Biochemist: The target is ferrous iron transport protein A from Lactobacillales: MYLAMLTKGETGTIARLVGSKQIVKRLTDLGFVPGAEITVRNELAGDLIVDLKGTRLALNRSMAMHILLR

The starting minibinder is: MPSFELIFLLFSPGGQLVMVRVVVTLESIDVEVFGEGLEFSEEELEELRKKFYKRLKAAAEEVEDEELREFVLDNLDEIAEKQIEAIKEVMAQ

Structural biologist: All the structures and binding effects here come from computation, not measurement.

Biochemist: Does changing the binder's Leu9 to Phe, Leu17 to Trp, Met19 to Phe and Glu62 to Gln make it less effective?

Structural biologist: Yes, it is predicted to be far less effective. Leu9, Leu17 and Met19 originally share a patch around target Leu30 and Met63, which three aromatic rings may overcrowd. The variant has no reliable placement on the target, and this trial cannot single out one mutation.

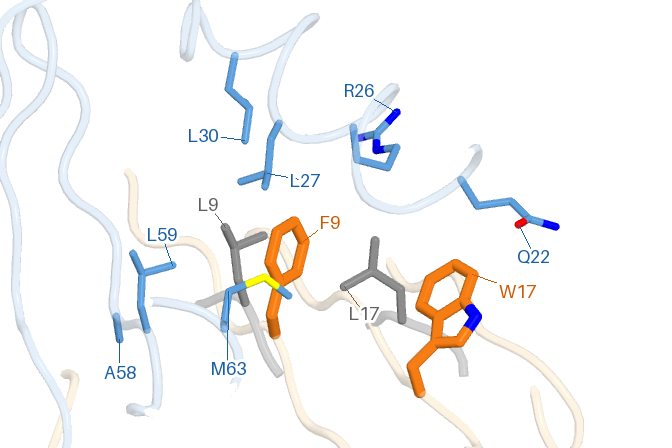
Binder Leu9 to Phe and Leu17 to Trp, with old side chains gray, new ones orange, and target residues including Arg26, Leu30 and Met63 blue. In every panel, a dashed line is a polar contact in that particular model; only those that persist from model to model count as bonds in the text.

Biochemist: Are Leu6 to Asp, Leu9 to Met, Leu10 to Glu and Leu17 to Lys tolerated together without loss of affinity?

Structural biologist: No, predicted affinity drops sharply, and no convincing complex emerges. Binder Leu6 normally lies against target Arg56, Leu57 and Ala58, and binder Leu17 against target Arg26 and Met63. Burying charges there is probably costly, though the four effects cannot be separated.

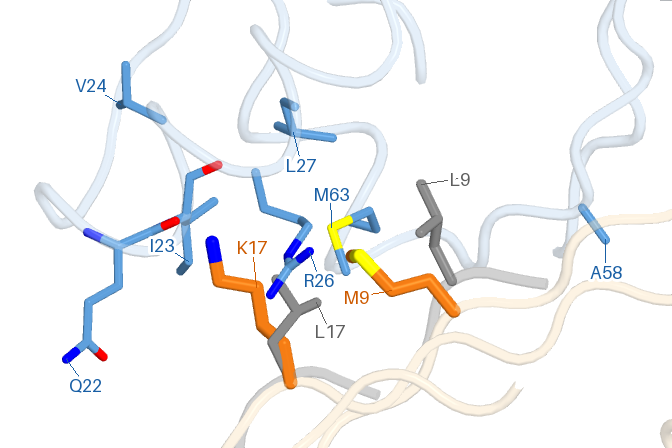
Binder Leu9 to Met and Leu17 to Lys, overlaid on the earlier design's pose, near target Arg26, Ala58 and Met63.

Biochemist: How does Leu10 to His alter the interaction?

Structural biologist: It leaves predicted binding about the same. Leu10 only grazes target Met63, whereas histidine rests against target Asn60 and hydrogen bonds to it. The backbone of binder Leu9 also gains a bond to that asparagine. These additions bring no clear benefit, so the starting design stays.

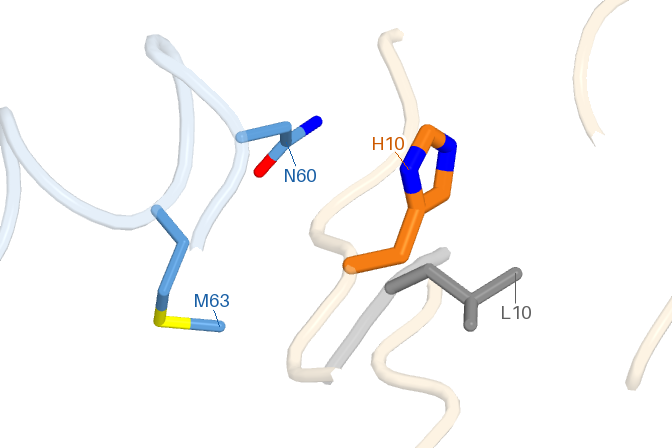
Binder Leu10 to His beside target Asn60 and Met63.

Biochemist: What is the binding consequence of Leu9 to Phe alone?

Structural biologist: Decline, predicted to be large. Leu9, on the binder's first strand, nestles among target Leu30, Leu59 and Met63 while its backbone pairs with target Ala58. With phenylalanine, the binding arrangement becomes uncertain. Both residues are hydrophobic, so the ring's size or shape is the likely problem.

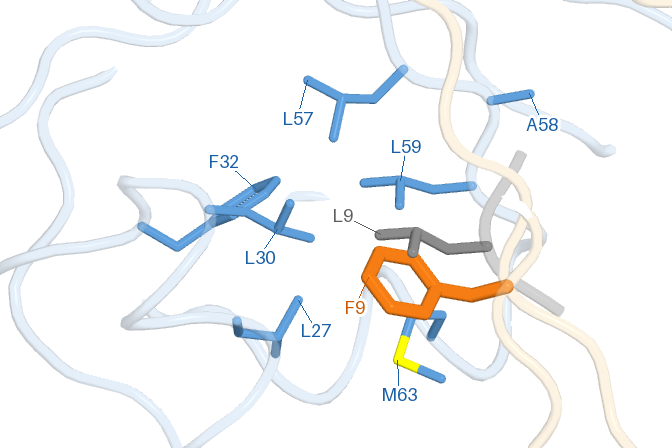
Binder Leu9 to Phe among target Leu30, Phe32, Leu59 and Met63.

Biochemist: Do Glu5 to Pro, Phe8 to Met, Leu9 to Gly and Glu62 to Lys weaken the binder?

Structural biologist: Yes, modelled binding is much weaker, with no dependable structure of the complex. Glycine removes the Leu9 side chain, methionine replaces a ring lying on target Ala58, and both proline and glycine tend to destabilize strands. Any of these could contribute.

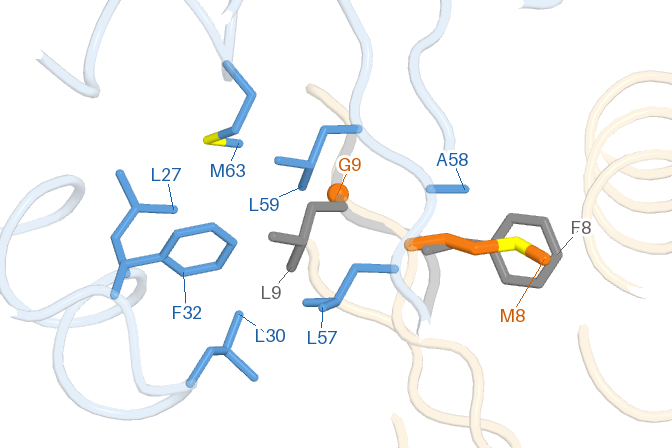
Binder Leu9 to Gly and Phe8 to Met near target Leu30, Ala58 and Leu59.

Biochemist: Can the binder take Leu6 to Gln, Leu9 to Ala, Leu17 to Ile and Arg55 to Lys without losing affinity?

Structural biologist: No, a large loss is expected, and the new contacts are unclear. Lysine could in principle preserve the salt bridge from binder Arg55 to target Asp47. I suspect the loss of two interface leucines from the first strand matters more, but this trial doesn't isolate them.

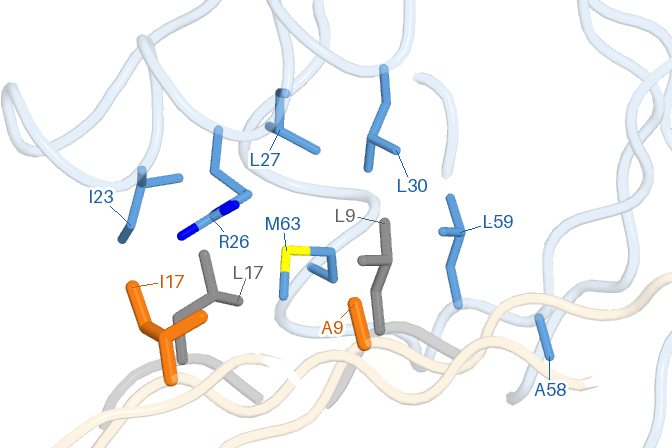
Binder Leu9 to Ala and Leu17 to Ile, overlaid on the earlier design's pose, near target Arg26, Leu30 and Met63.

Biochemist: What does Leu6 to Ala do to the interaction?

Structural biologist: The predicted interaction is diminished. Leu6 lies along the target strand at Arg56, Leu57 and Ala58, and a methyl group presumably covers too little of that surface. The variant cannot be positioned well enough to confirm this.

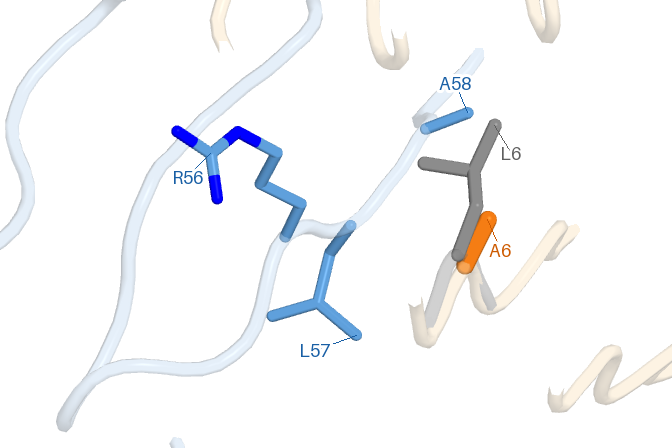
Binder Leu6 to Ala beside target Arg56, Leu57 and Ala58.

Biochemist: Give me a verdict on Leu9 to Asn, Arg55 to Asn, Ala58 to Gln and Ala59 to Phe in the binder.

Structural biologist: Decline, and a steep one in the predictions. Asparagine at position 9 brings a polar amide to a hydrophobic patch. On the binder's helix, the charge that pairs with target Asp47 disappears, and a bulky ring replaces the alanine against target Ile49. Without a trustworthy complex, each remains a possible cause.

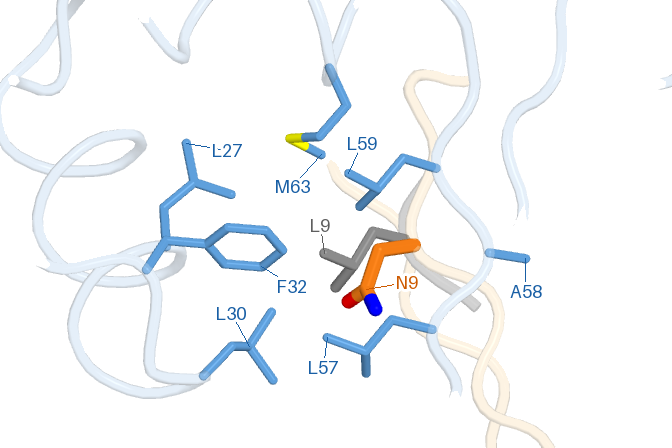
Binder Leu9 to Asn among target Leu30, Leu59 and Met63.

Biochemist: Is the binder less effective with Ile7 to Tyr, Leu9 to Val, Ala58 to His and Glu62 to Ser?

Structural biologist: Yes, computed binding is far poorer and its geometry unresolved. Binder Ile7 originally touches target Thr55 and Leu57 and makes backbone hydrogen bonds to target Arg56 and Ala58. Tyrosine might disturb that strand pairing, but the blame could lie elsewhere in the set.

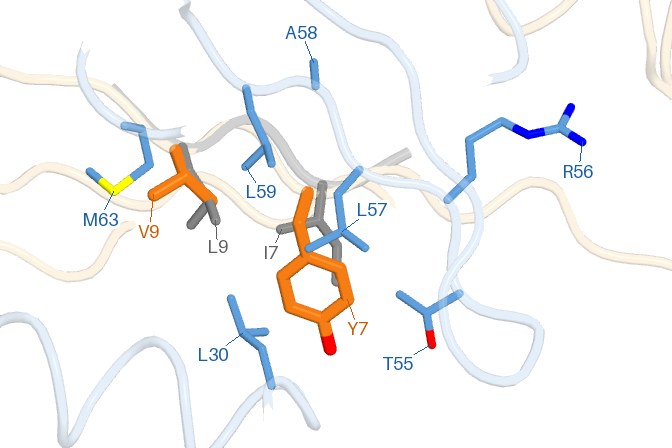
Binder Leu9 to Val and Ile7 to Tyr near target Leu30, Thr55, Leu57 and Leu59.

Biochemist: Does affinity survive Ile7 to Gln, Phe8 to Met, Met19 to Phe and Ala59 to Asp?

Structural biologist: No, predicted affinity falls a long way, leaving no credible bound arrangement. Binder Ile7 and Ala59 normally meet target Leu57 and Ile49, respectively. An amide and a carboxylate seem poor partners for those greasy side chains, although the other mutations may contribute.

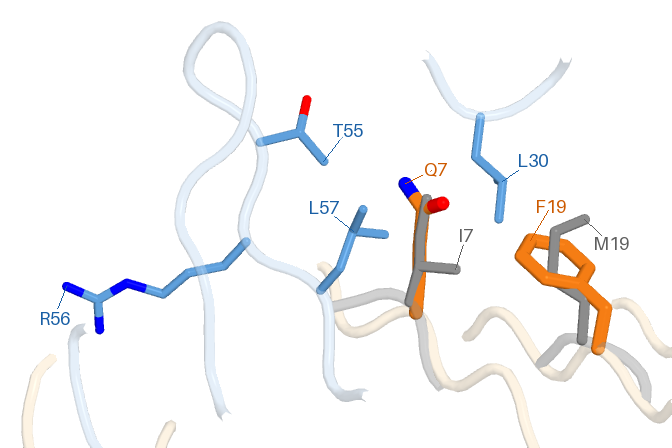
Binder Ile7 to Gln and Met19 to Phe near target Leu30, Thr55 and Leu57.

Biochemist: How does Glu5 to Leu change the interaction?

Structural biologist: The modelled interaction is essentially unaltered. Either side chain only brushes target Thr55 and Arg56, which suggests the charge here adds little. The starting design remains the best design so far.

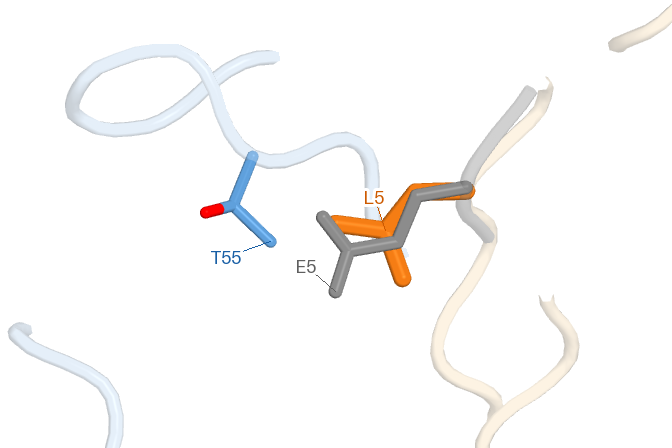
Binder Glu5 to Leu beside target Thr55.

Biochemist: Sum up Met19 to Gln.

Structural biologist: Improvement, predicted to be large. Met19, on the binder's second strand, leans on target Leu30. Glutamine keeps that contact and adds a hydrogen bond to target Arg26, while binder Arg55 picks up target Leu44. A similar length with a polar tip seems to suit this border between hydrophobic and charged surface. Gln19 is carried forward.

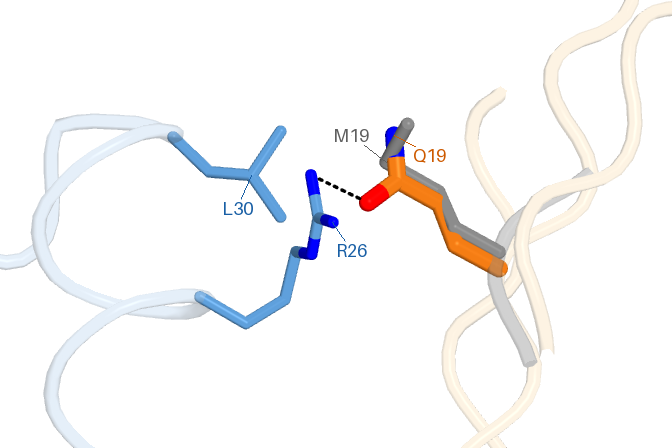
Binder Met19 to Gln beside target Arg26 and Leu30.

Biochemist: Does Gln19 to Trp render that design less effective?

Structural biologist: Yes, far less, according to the predictions. Tryptophan lies against target Arg26 and Leu30 but lacks the amide oxygen that can accept the arginine's hydrogen bond. Binder Arg55 also loses its packing with target Leu44 and Asp47. New contacts elsewhere, including binder Leu9 with target Phe32, apparently don't compensate.

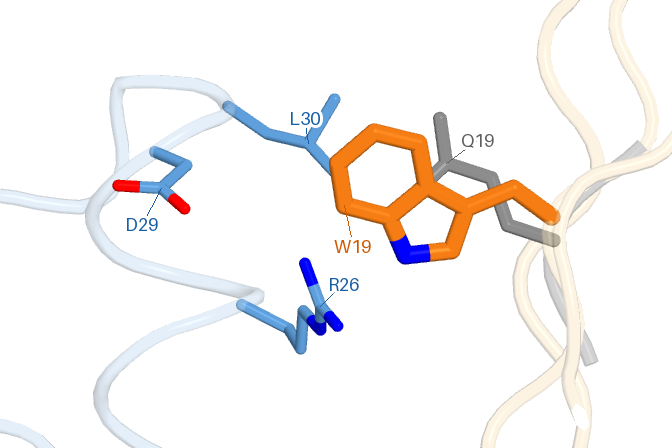
Binder Gln19 to Trp near target Arg26, Asp29 and Leu30.

Biochemist: Is Leu9 to Ala tolerated on its own?

Structural biologist: No, much of the computed affinity is lost, along with any well-defined docking. Alanine is probably too short to fill the space among target Leu30, Leu59 and Met63. Taken with phenylalanine, this suggests a limited range of acceptable sizes.

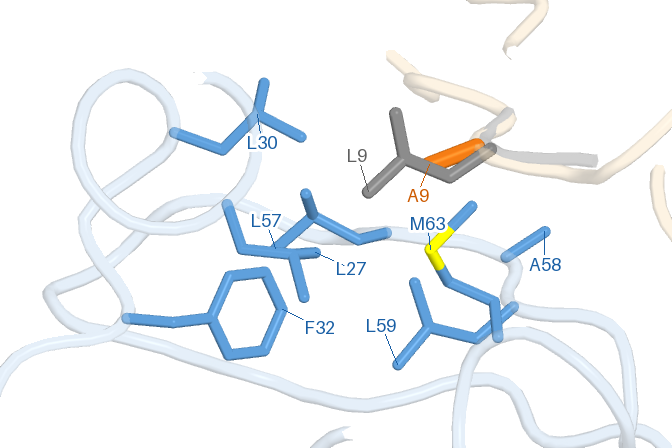
Binder Leu9 to Ala among target Leu30, Leu59 and Met63.

Biochemist: How does Leu17 to Thr affect the interaction?

Structural biologist: It is greatly diminished in the model. From the second strand, Leu17 spans target Arg26 and Met63, while threonine gives up both and touches target Ile23 instead. The shorter, more polar side chain seems unable to bridge those two helical parts of the target.

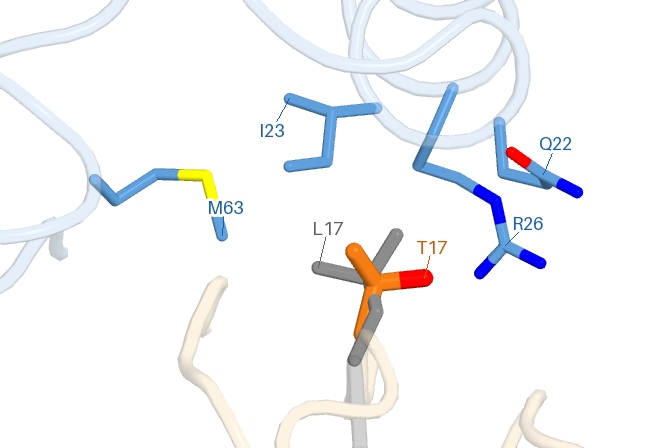
Binder Leu17 to Thr near target Ile23, Arg26 and Met63.

Biochemist: And a verdict on Glu5 to Trp?

Structural biologist: Decline, again predicted to be large. Glu5 scarcely reaches target Arg56, whereas tryptophan settles on target Thr55. Binder Ala58 gains a backbone hydrogen bond to target Asn42, and binder Arg55 loses target Leu44. These contacts don't explain so large a drop.

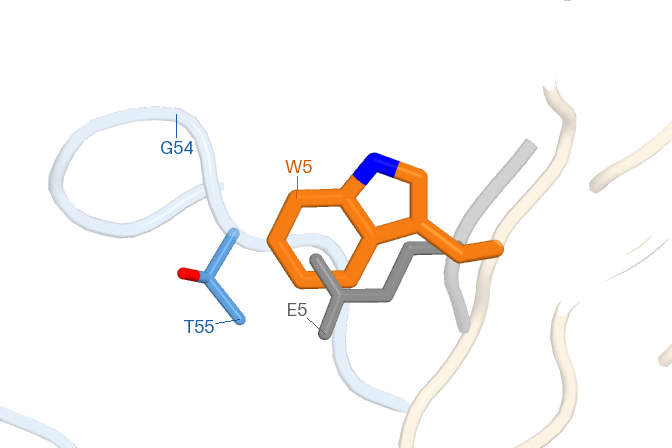
Binder Glu5 to Trp beside target Gly54 and Thr55.

Biochemist: With Gln19 in place, does Leu10 to His make the binder less effective?

Structural biologist: No, it is predicted to be more effective. Leucine skims target Asn60 and Met63, while histidine again sits against Asn60 and hydrogen bonds to it. The backbones of binder Leu9 and Phe11 also bond to that asparagine, and binder Leu17 reaches target Gln22. The Phe11 bond is not among the gains in the earlier histidine trial, which may partly explain the different outcome. His10 joins Gln19 in the best design so far.

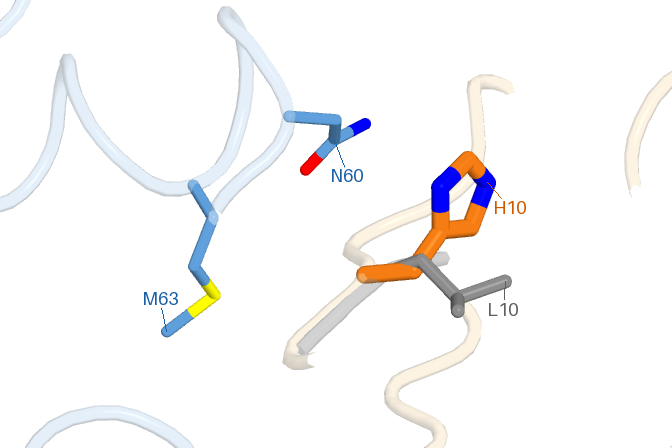
Binder Leu10 to His with target Asn60 and Met63.

Biochemist: Are Leu9 to Val, Phe11 to Gln, Arg55 to Val and Glu62 to Met tolerated without loss of affinity?

Structural biologist: Yes, and predicted affinity even improves, so all four are kept. Binder Val9 loses leucine's contact with target Arg26 but retains Leu30, Leu59, Met63 and the backbone pairing. Binder Gln11 gives up target Ile23, stays against Ser62 and Met63, and hydrogen bonds to His66 where phenylalanine only packed.

On the helix, binder Val55 keeps target Ile49 but drops arginine's links to target Leu44, Asp47 and Ala58, and binder Lys51 now meets that aspartate. Binder Met62 trades salt bridges with target Arg41 and Arg56 for packing against Arg41 and Ile49. A more hydrophobic cover over Ile49 may help, but no single mutation can take the credit.

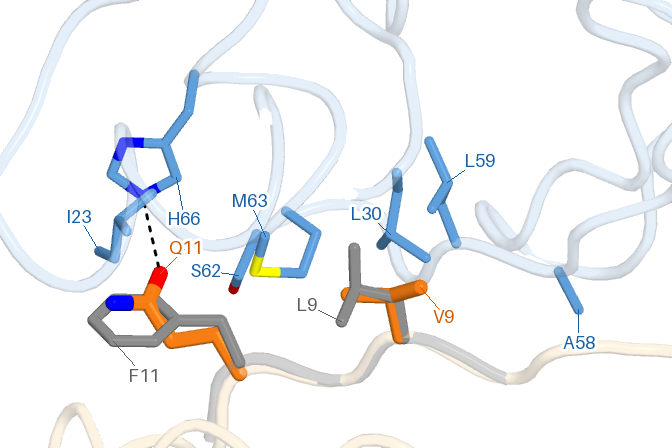
Binder Leu9 to Val and Phe11 to Gln near target Leu30, Leu59, Ser62, Met63 and His66.

Biochemist: Which design is best overall?

Structural biologist: The one carrying Val9, His10, Gln11, Gln19, Val55 and Met62, which is predicted to bind far better than the start: MPSFELIFVHQSPGGQLVQVRVVVTLESIDVEVFGEGLEFSEEELEELRKKFYKVLKAAAEMVEDEELREFVLDNLDEIAEKQIEAIKEVMAQ

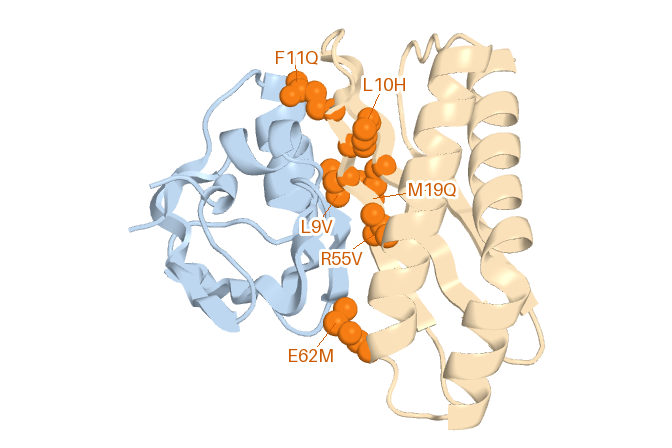
The whole final complex, with the target pale blue, the binder pale orange and side chains that differ from the start as orange spheres.

Biochemist: So what does this target want from a binder?

Structural biologist: The predictions favor a strand whose backbone, at binder positions 7 and 9, pairs with target Arg56, Ala58 and Asn60. Aliphatic side chains support it: leucine at 6, isoleucine at 7, and leucine at 17 on the neighboring strand. Position 9 needs a medium-sized one against target Leu30, Leu59 and Met63, either leucine or, in the final combination, valine.

Around that core, they favor hydrogen bonding partners: most clearly binder Gln19 for target Arg26, then binder His10 for target Asn60 once Gln19 is present. Binder Gln11 by target His66, and binder Val55 and Met62 over target Ile49, are supported only as part of a group.

They argue against alanine at binder position 6 or 9, phenylalanine at 9, threonine at 17, and tryptophan at 5 or 19. Combinations that put polar or charged groups into the hydrophobic core also fare badly, so the favored design keeps that core snug and nonpolar, with hydrogen bonding side chains at its rim.